Student: The target is a Tol-pal system-associated acyl-CoA thioesterase from Pseudomonadota: MSAEFKWQVRVYYEDTDAGGVVFYANYLKYMERARTEWLRSVGFEHEQLINEYGLIFAVKNVTIDYKRPGRLDDLLTVTSTLLNHRGASITFQQFIKNNKDELLTQAEVKVACLNATTLKAAPMPEALLSELNKGSQVYEH

The starting design is a 75-residue minibinder: GFYLRIKARRELVYDDDGELAEVRVFIKASLVRDGEEVLEKEFSSALDPGSVVSLMEKVIDDKSEFVREMFRSLR

Backbone model:
Amino acid sequence: MSAEFKWQVRVYYEDTDAGGVVFYANYLKYMERARTEWLRSVGFEHEQLINEYGLIFAVKNVTIDYKRPGRLDDLLTVTSTLLNHRGASITFQQFIKNNKDELLTQAEVKVACLNATTLKAAPMPEALLSELNKGSQVYEH
Amino acid sequence: GFYLRIKARRELVYDDDGELAEVRVFIKASLVRDGEEVLEKEFSSALDPGSVVSLMEKVIDDKSEFVREMFRSLR
């Protein structure tokens, strides 16, 4: 089981609708921020990947379950774990819980590594693949 | 209990010359009851290739009025 990466997000007024709950699309934004901060924690940034490697990540698939609303002023924890990876893709499992440890959303998110110009699948840098292997058991069985 | 499930996928479509011609996004919204999807609605849209980075979030935000209405009725 891969180590969990956690990222905290405060719900601001701008994130909520008239009923005081987080607008559904904003959960995807919180999850994207968490994945970006995970990437930073292993030595990579999106602009670096574009400028130095000619690579971008794009969401290929997502399944997200909205179970309980987040509310203004909540401190949310986004937990991200690596389910698997290939040479040109990463599948994350992500959860968002409030400060009462109640599950708000859960998601499975597959991102694809693409050549930034052609937008065709392209292998991740070897250093990133090495970090992915350290952060999880890449199962050969 | 009921909760909302959204499944979304992105499909890149290339022309005969191998150039990116179209980005398609498919979004399916379901109510889930006791582990089963019981009410489903699907959307699709074609978008410019240049907007790939934020495509999923934008399509959900811009094209998902059905999903927003479903959530309002659950509140």

Where do they meet?

Tutor: The binder's first strand pairs with the target strand running from K60 to Y66. Its helices lie against target F23, Y24, A25 and L28, while binder Y14 and L20 reach target L119. Every structure and effect here is computed by prediction rather than measured.

Student: With the starting design as the current lead, does L20Q bind more tightly?

Tutor: No, predicted binding is weaker. The loop leucine rests on target L119, whereas glutamine finds no steady partner. The pose shifts, and binder Y14 loses its hold on target L119 and K120, so a polar residue may unsettle this corner.

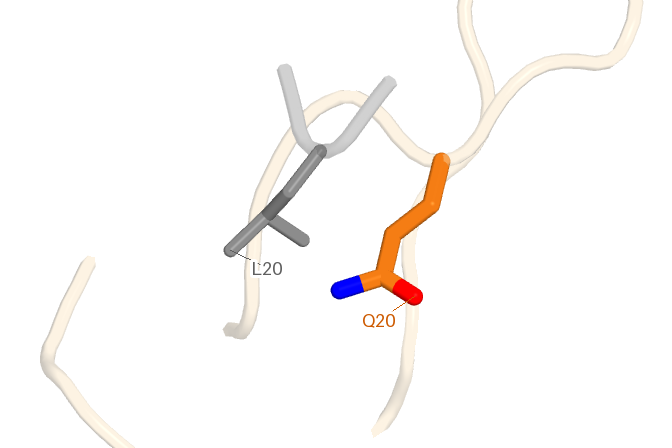
L20Q, with no target residue near enough to draw; close-ups show old side chains in gray, new ones in orange and target residues in blue. Throughout, dashed lines are the polar contacts of just the one model drawn; only those that persist from model to model count as bonds in the text.

Student: Does R5Y/F71K give better affinity?

Tutor: No, far poorer predicted affinity, with no reliable placement of the binder. Tyrosine cannot reproduce binder R5's salt bridge to target D65, and lysine puts a charge where F71 meets target Y24. Either could be responsible.

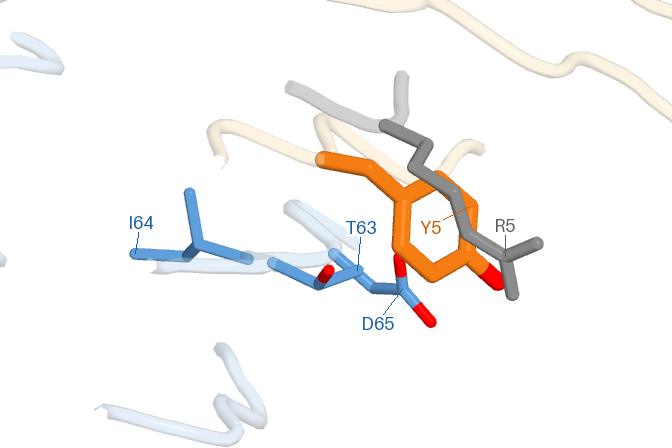
R5Y beside target T63, I64 and D65.

Student: Is R5Q/E57Y an improvement or a regression?

Tutor: A predicted regression. Glutamine gives up the salt bridge, and tyrosine only grazes target E32, where glutamate lay against target L28. The binder shifts, and its residue 6 hydrogen-bonds to target V62 instead of I64, suggesting that the strands slip out of register.

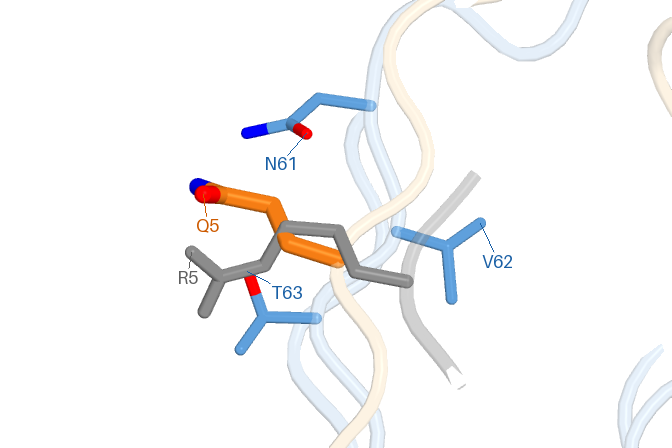
R5Q with target N61, V62 and T63.

Student: Does R68F/F71D tighten binding?

Tutor: No, modelled binding is weaker. Binder R68 lies against target F23, but phenylalanine there makes no lasting contact. Aspartate at 71 still touches target Y24 and adds a hydrogen bond, though that may be a poor trade for an aromatic ring in these nonpolar surroundings.

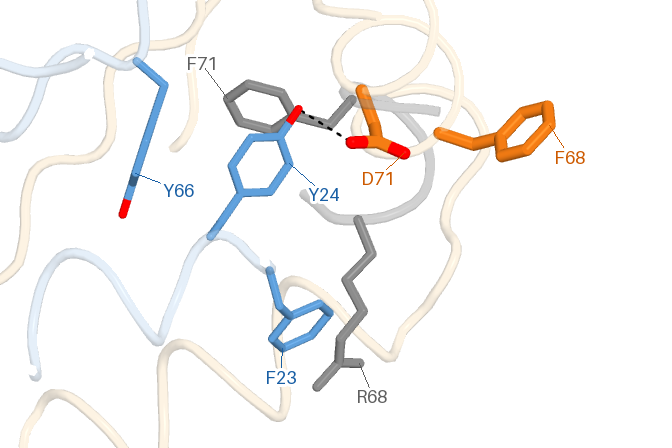
R68F/F71D near target F23, Y24 and Y66.

Student: Does L4P/L20R raise affinity?

Tutor: No, predicted affinity is about equal, and the starting design stays. Proline keeps leucine's packing and backbone hydrogen bond with target Y66, presumably through its carbonyl. Arginine loses the contact with target L119, while binder V52 and V53 gain contacts elsewhere. Leucine at 20 therefore seems dispensable in some settings.

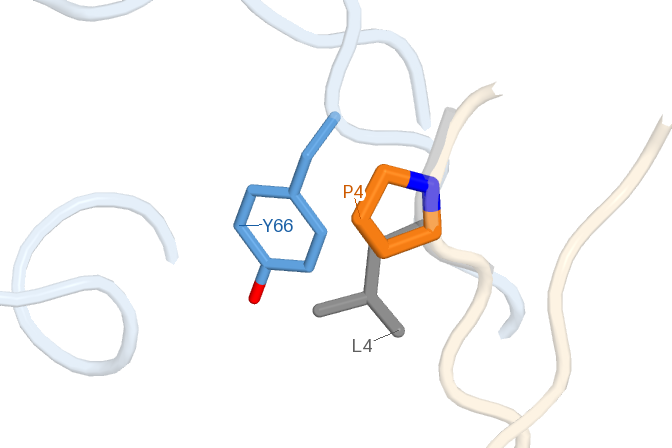
L4P next to target Y66.

Student: Is I6E/D61M a step forward or back?

Tutor: A large step back in the prediction, which finds no dependable pose. Binder I6 sits against target Y66, where a carboxylate would probably be costly to bury. Methionine also replaces the aspartate touching target A25, so the blame is uncertain.

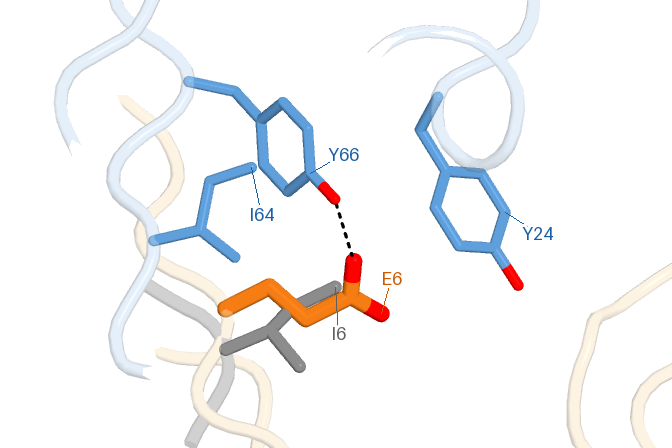
I6E among target Y24, I64 and Y66.

Student: Does A8I bind more tightly?

Tutor: No, computed binding is essentially unchanged, so it is not kept. Both residues make the same backbone hydrogen bond with target V62, which suggests that the main chain does the work here.

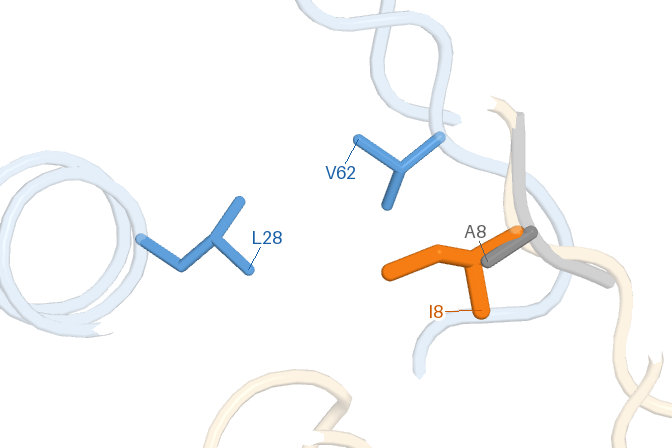
A8I near target L28 and V62.

Student: Does I6V improve affinity?

Tutor: Yes, predicted affinity is better, and this becomes the current lead. Valine retains the backbone bond to target I64 and the packing on target Y66. Binder R9 now reaches target N61, and binder E57 reaches target A25. Perhaps the smaller side chain, still nonpolar and suited to a strand, lets the surfaces settle together.

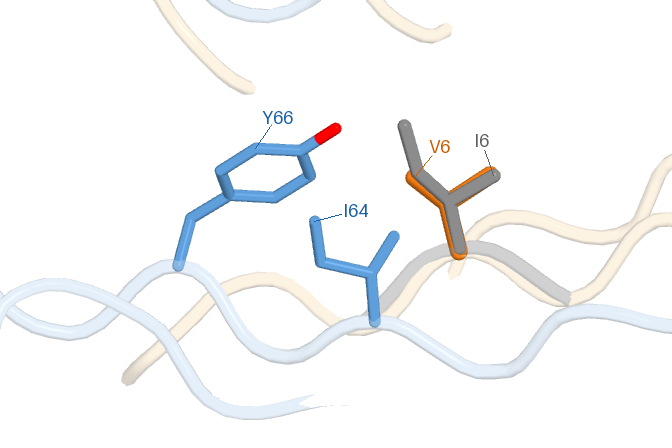
I6V with target I64 and Y66.

Student: Is E11R an improvement or a regression?

Tutor: A modelled regression. Neither side chain touches the target consistently, so direct contacts do not explain it. Binder R9 loses target N61, and the added positive charge near target K60 might be unfavorable.

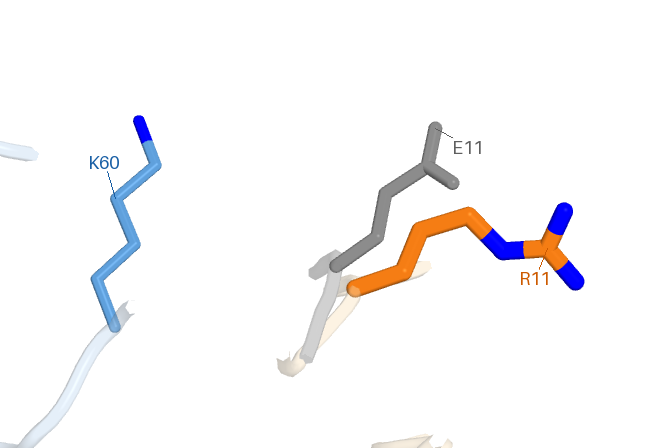
E11R in the vicinity of target K60.

Student: Is binding tighter with R5E/L20V?

Tutor: No, it is predicted to be far weaker, without a trustworthy pose. Glutamate puts a like charge opposite target D65, arginine's salt-bridge partner. Repulsion is plausible, but the leucine that met target L119 is shortened too.

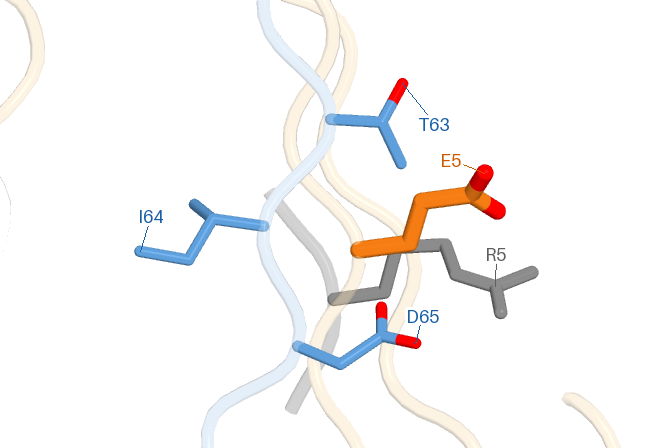
R5E alongside target T63, I64 and D65.

Student: Does V6N/R10S give better affinity?

Tutor: No, much poorer computed affinity. Asparagine keeps the backbone bond to target I64 but loses valine's packing on target Y66. Serine still pairs with target K60 but lacks arginine's hydrogen bond to the target V59 backbone. Strand pairing alone appears insufficient.

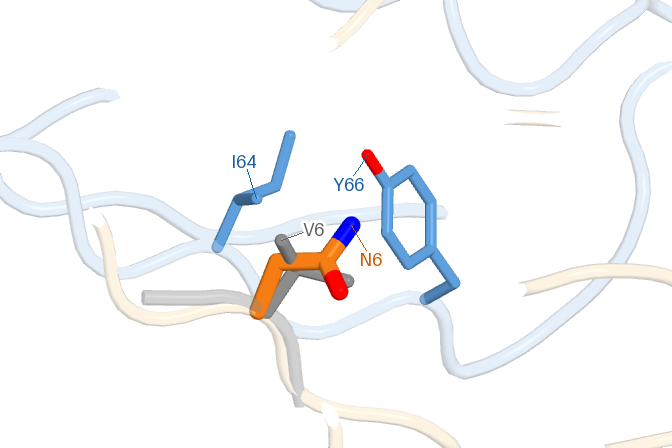
V6N facing target I64 and Y66.

Student: Is R10H/V52T a gain or a loss?

Tutor: A large predicted loss, with a shifted pose. Histidine touches and hydrogen-bonds to target K60, but arginine's bond to target V59 and the backbone pairing with K60 disappear. Threonine keeps valine's contact with target L119 and adds target I56. That makes position 10 the likelier cause, though it is not isolated.

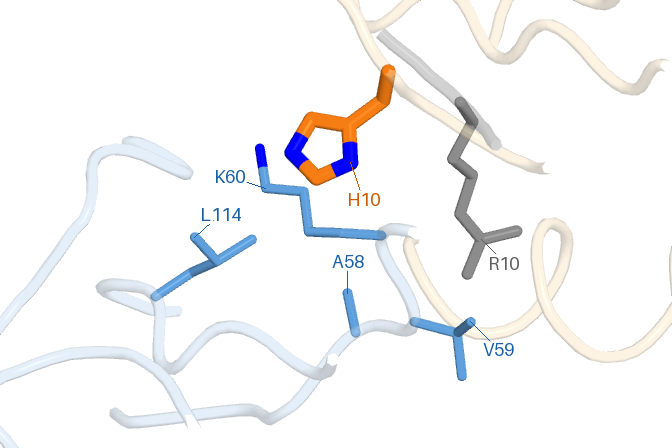
R10H with target A58, V59, K60 and L114.

Student: Does Y14F/D61E bind more tightly?

Tutor: Yes, in the prediction it does, and both mutations join the current lead. Phenylalanine gives up tyrosine's hydrogen bond to the target L119 backbone but still lies against L119 and K120. Aspartate only brushed target Y24 and A25, while the longer glutamate reaches target F23, as binder R68 and F71 now do. Better coverage of that ring may help, but the credit cannot be divided.

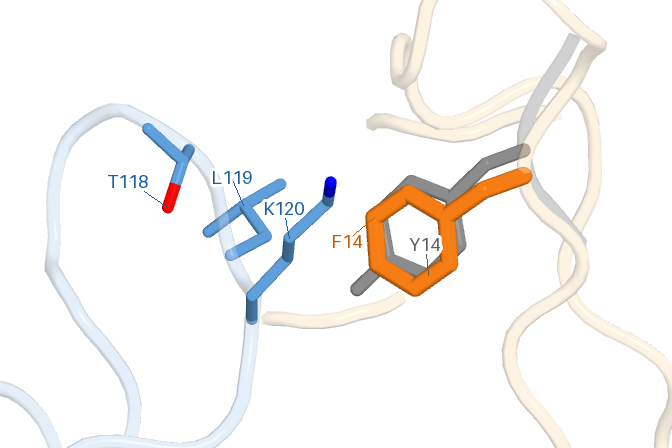
Y14F beside target T118, L119 and K120.

Student: Does V6Q/R72S raise affinity?

Tutor: No, predicted affinity is far poorer, and no convincing pose emerges. Serine cannot form the salt bridge binder R72 makes to target D17, and glutamine replaces the valine against target Y66. Polar residues at 6 keep faring badly, although always alongside another mutation.

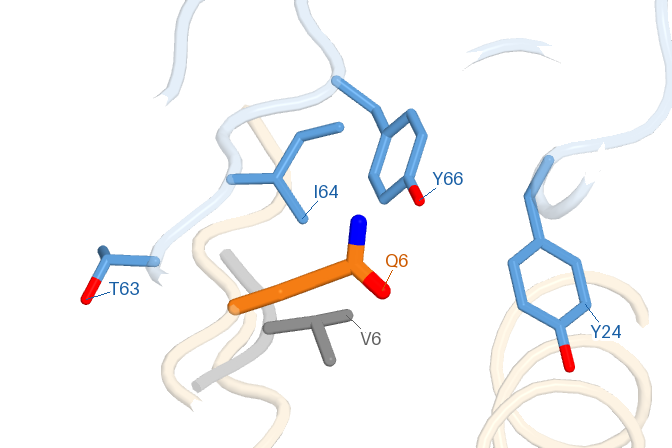
V6Q amid target Y24, T63, I64 and Y66.

Student: Is K7E/V53Y an improvement or a regression?

Tutor: A predicted improvement, and both mutations enter the current lead. Glutamate touches target T63 just as lysine did. Valine at 53 scarcely reached target I56, whereas tyrosine lies against target L119. That added nonpolar contact is a plausible reason, though the charge reversal may contribute.

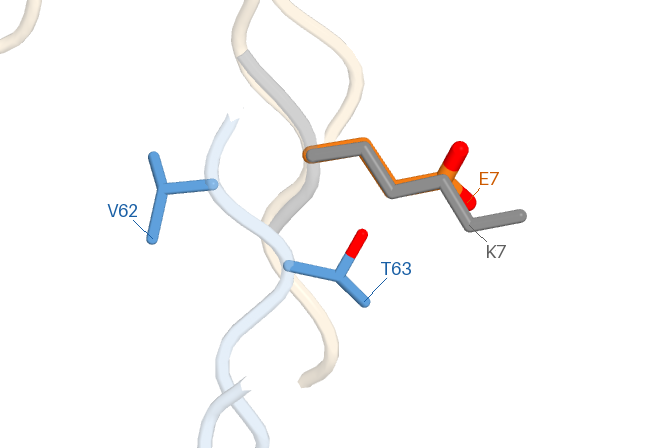
K7E by target V62 and T63.

Student: Does R10A/V67M tighten binding?

Tutor: No, modelled binding is far weaker. Alanine preserves the pairing with target K60 but loses the bond to target V59, while methionine touches target Y24 as valine did. Binder Y53 also loses target L119, and binder E61 loses target F23. The missing arginine is again a suspect, but the bulkier methionine could matter too.

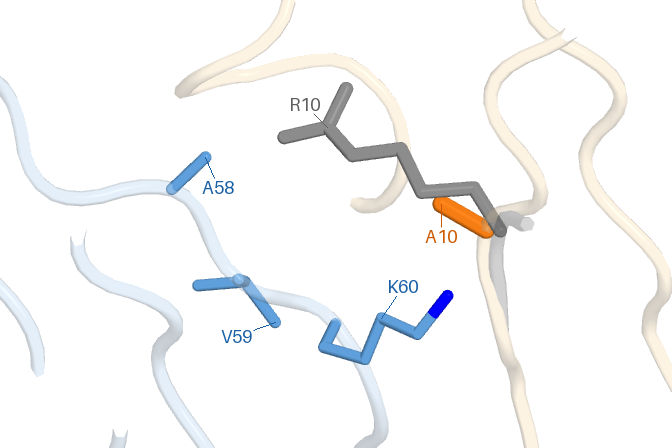
R10A near target A58, V59 and K60.

Student: Which design is best overall?

Tutor: The one carrying I6V/K7E/Y14F/V53Y/D61E. Its modelled interface is confident, and it is predicted to bind far better than the starting design: GFYLRVEARRELVFDDDGELAEVRVFIKASLVRDGEEVLEKEFSSALDPGSVYSLMEKVIEDKSEFVREMFRSLR

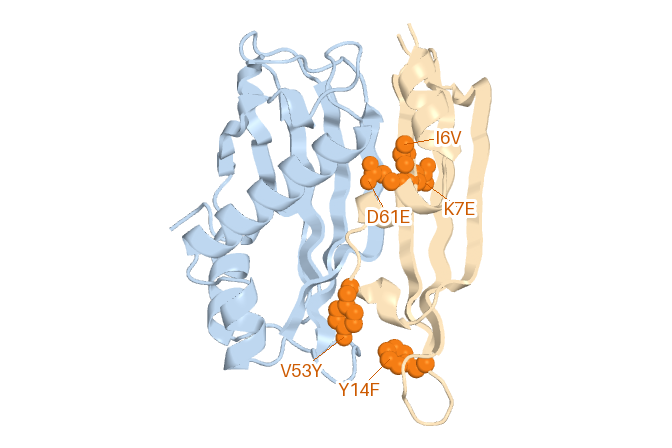
The whole final complex, with the target pale blue, the binder pale orange and side chains that differ from the start as orange spheres.

Student: So what does this target want from a binder?

Tutor: The predictions favor a strand held in register, with binder residues 4, 6, 8 and 10 pairing with target Y66, I64, V62 and K60. Position 6 suits a compact nonpolar side chain against target Y66, valine more than isoleucine. Arginine is favored at 5, for target D65, and at 10, for the target V59 backbone, though neither is ever changed alone. Positions 4 and 8 appear more tolerant.

On one flank, the predictions favor covering target F23 and Y24 with binder I60, E61, V67, R68 and F71. On the other, they favor aromatic rings at 14 and 53 against target L119, with leucine at 20 nearby.

They argue against glutamine at 20 and arginine at 11. On the less certain evidence of paired mutations, they also disfavor polar residues at 6, charges at 71 and giving up the arginine at 5 or 10.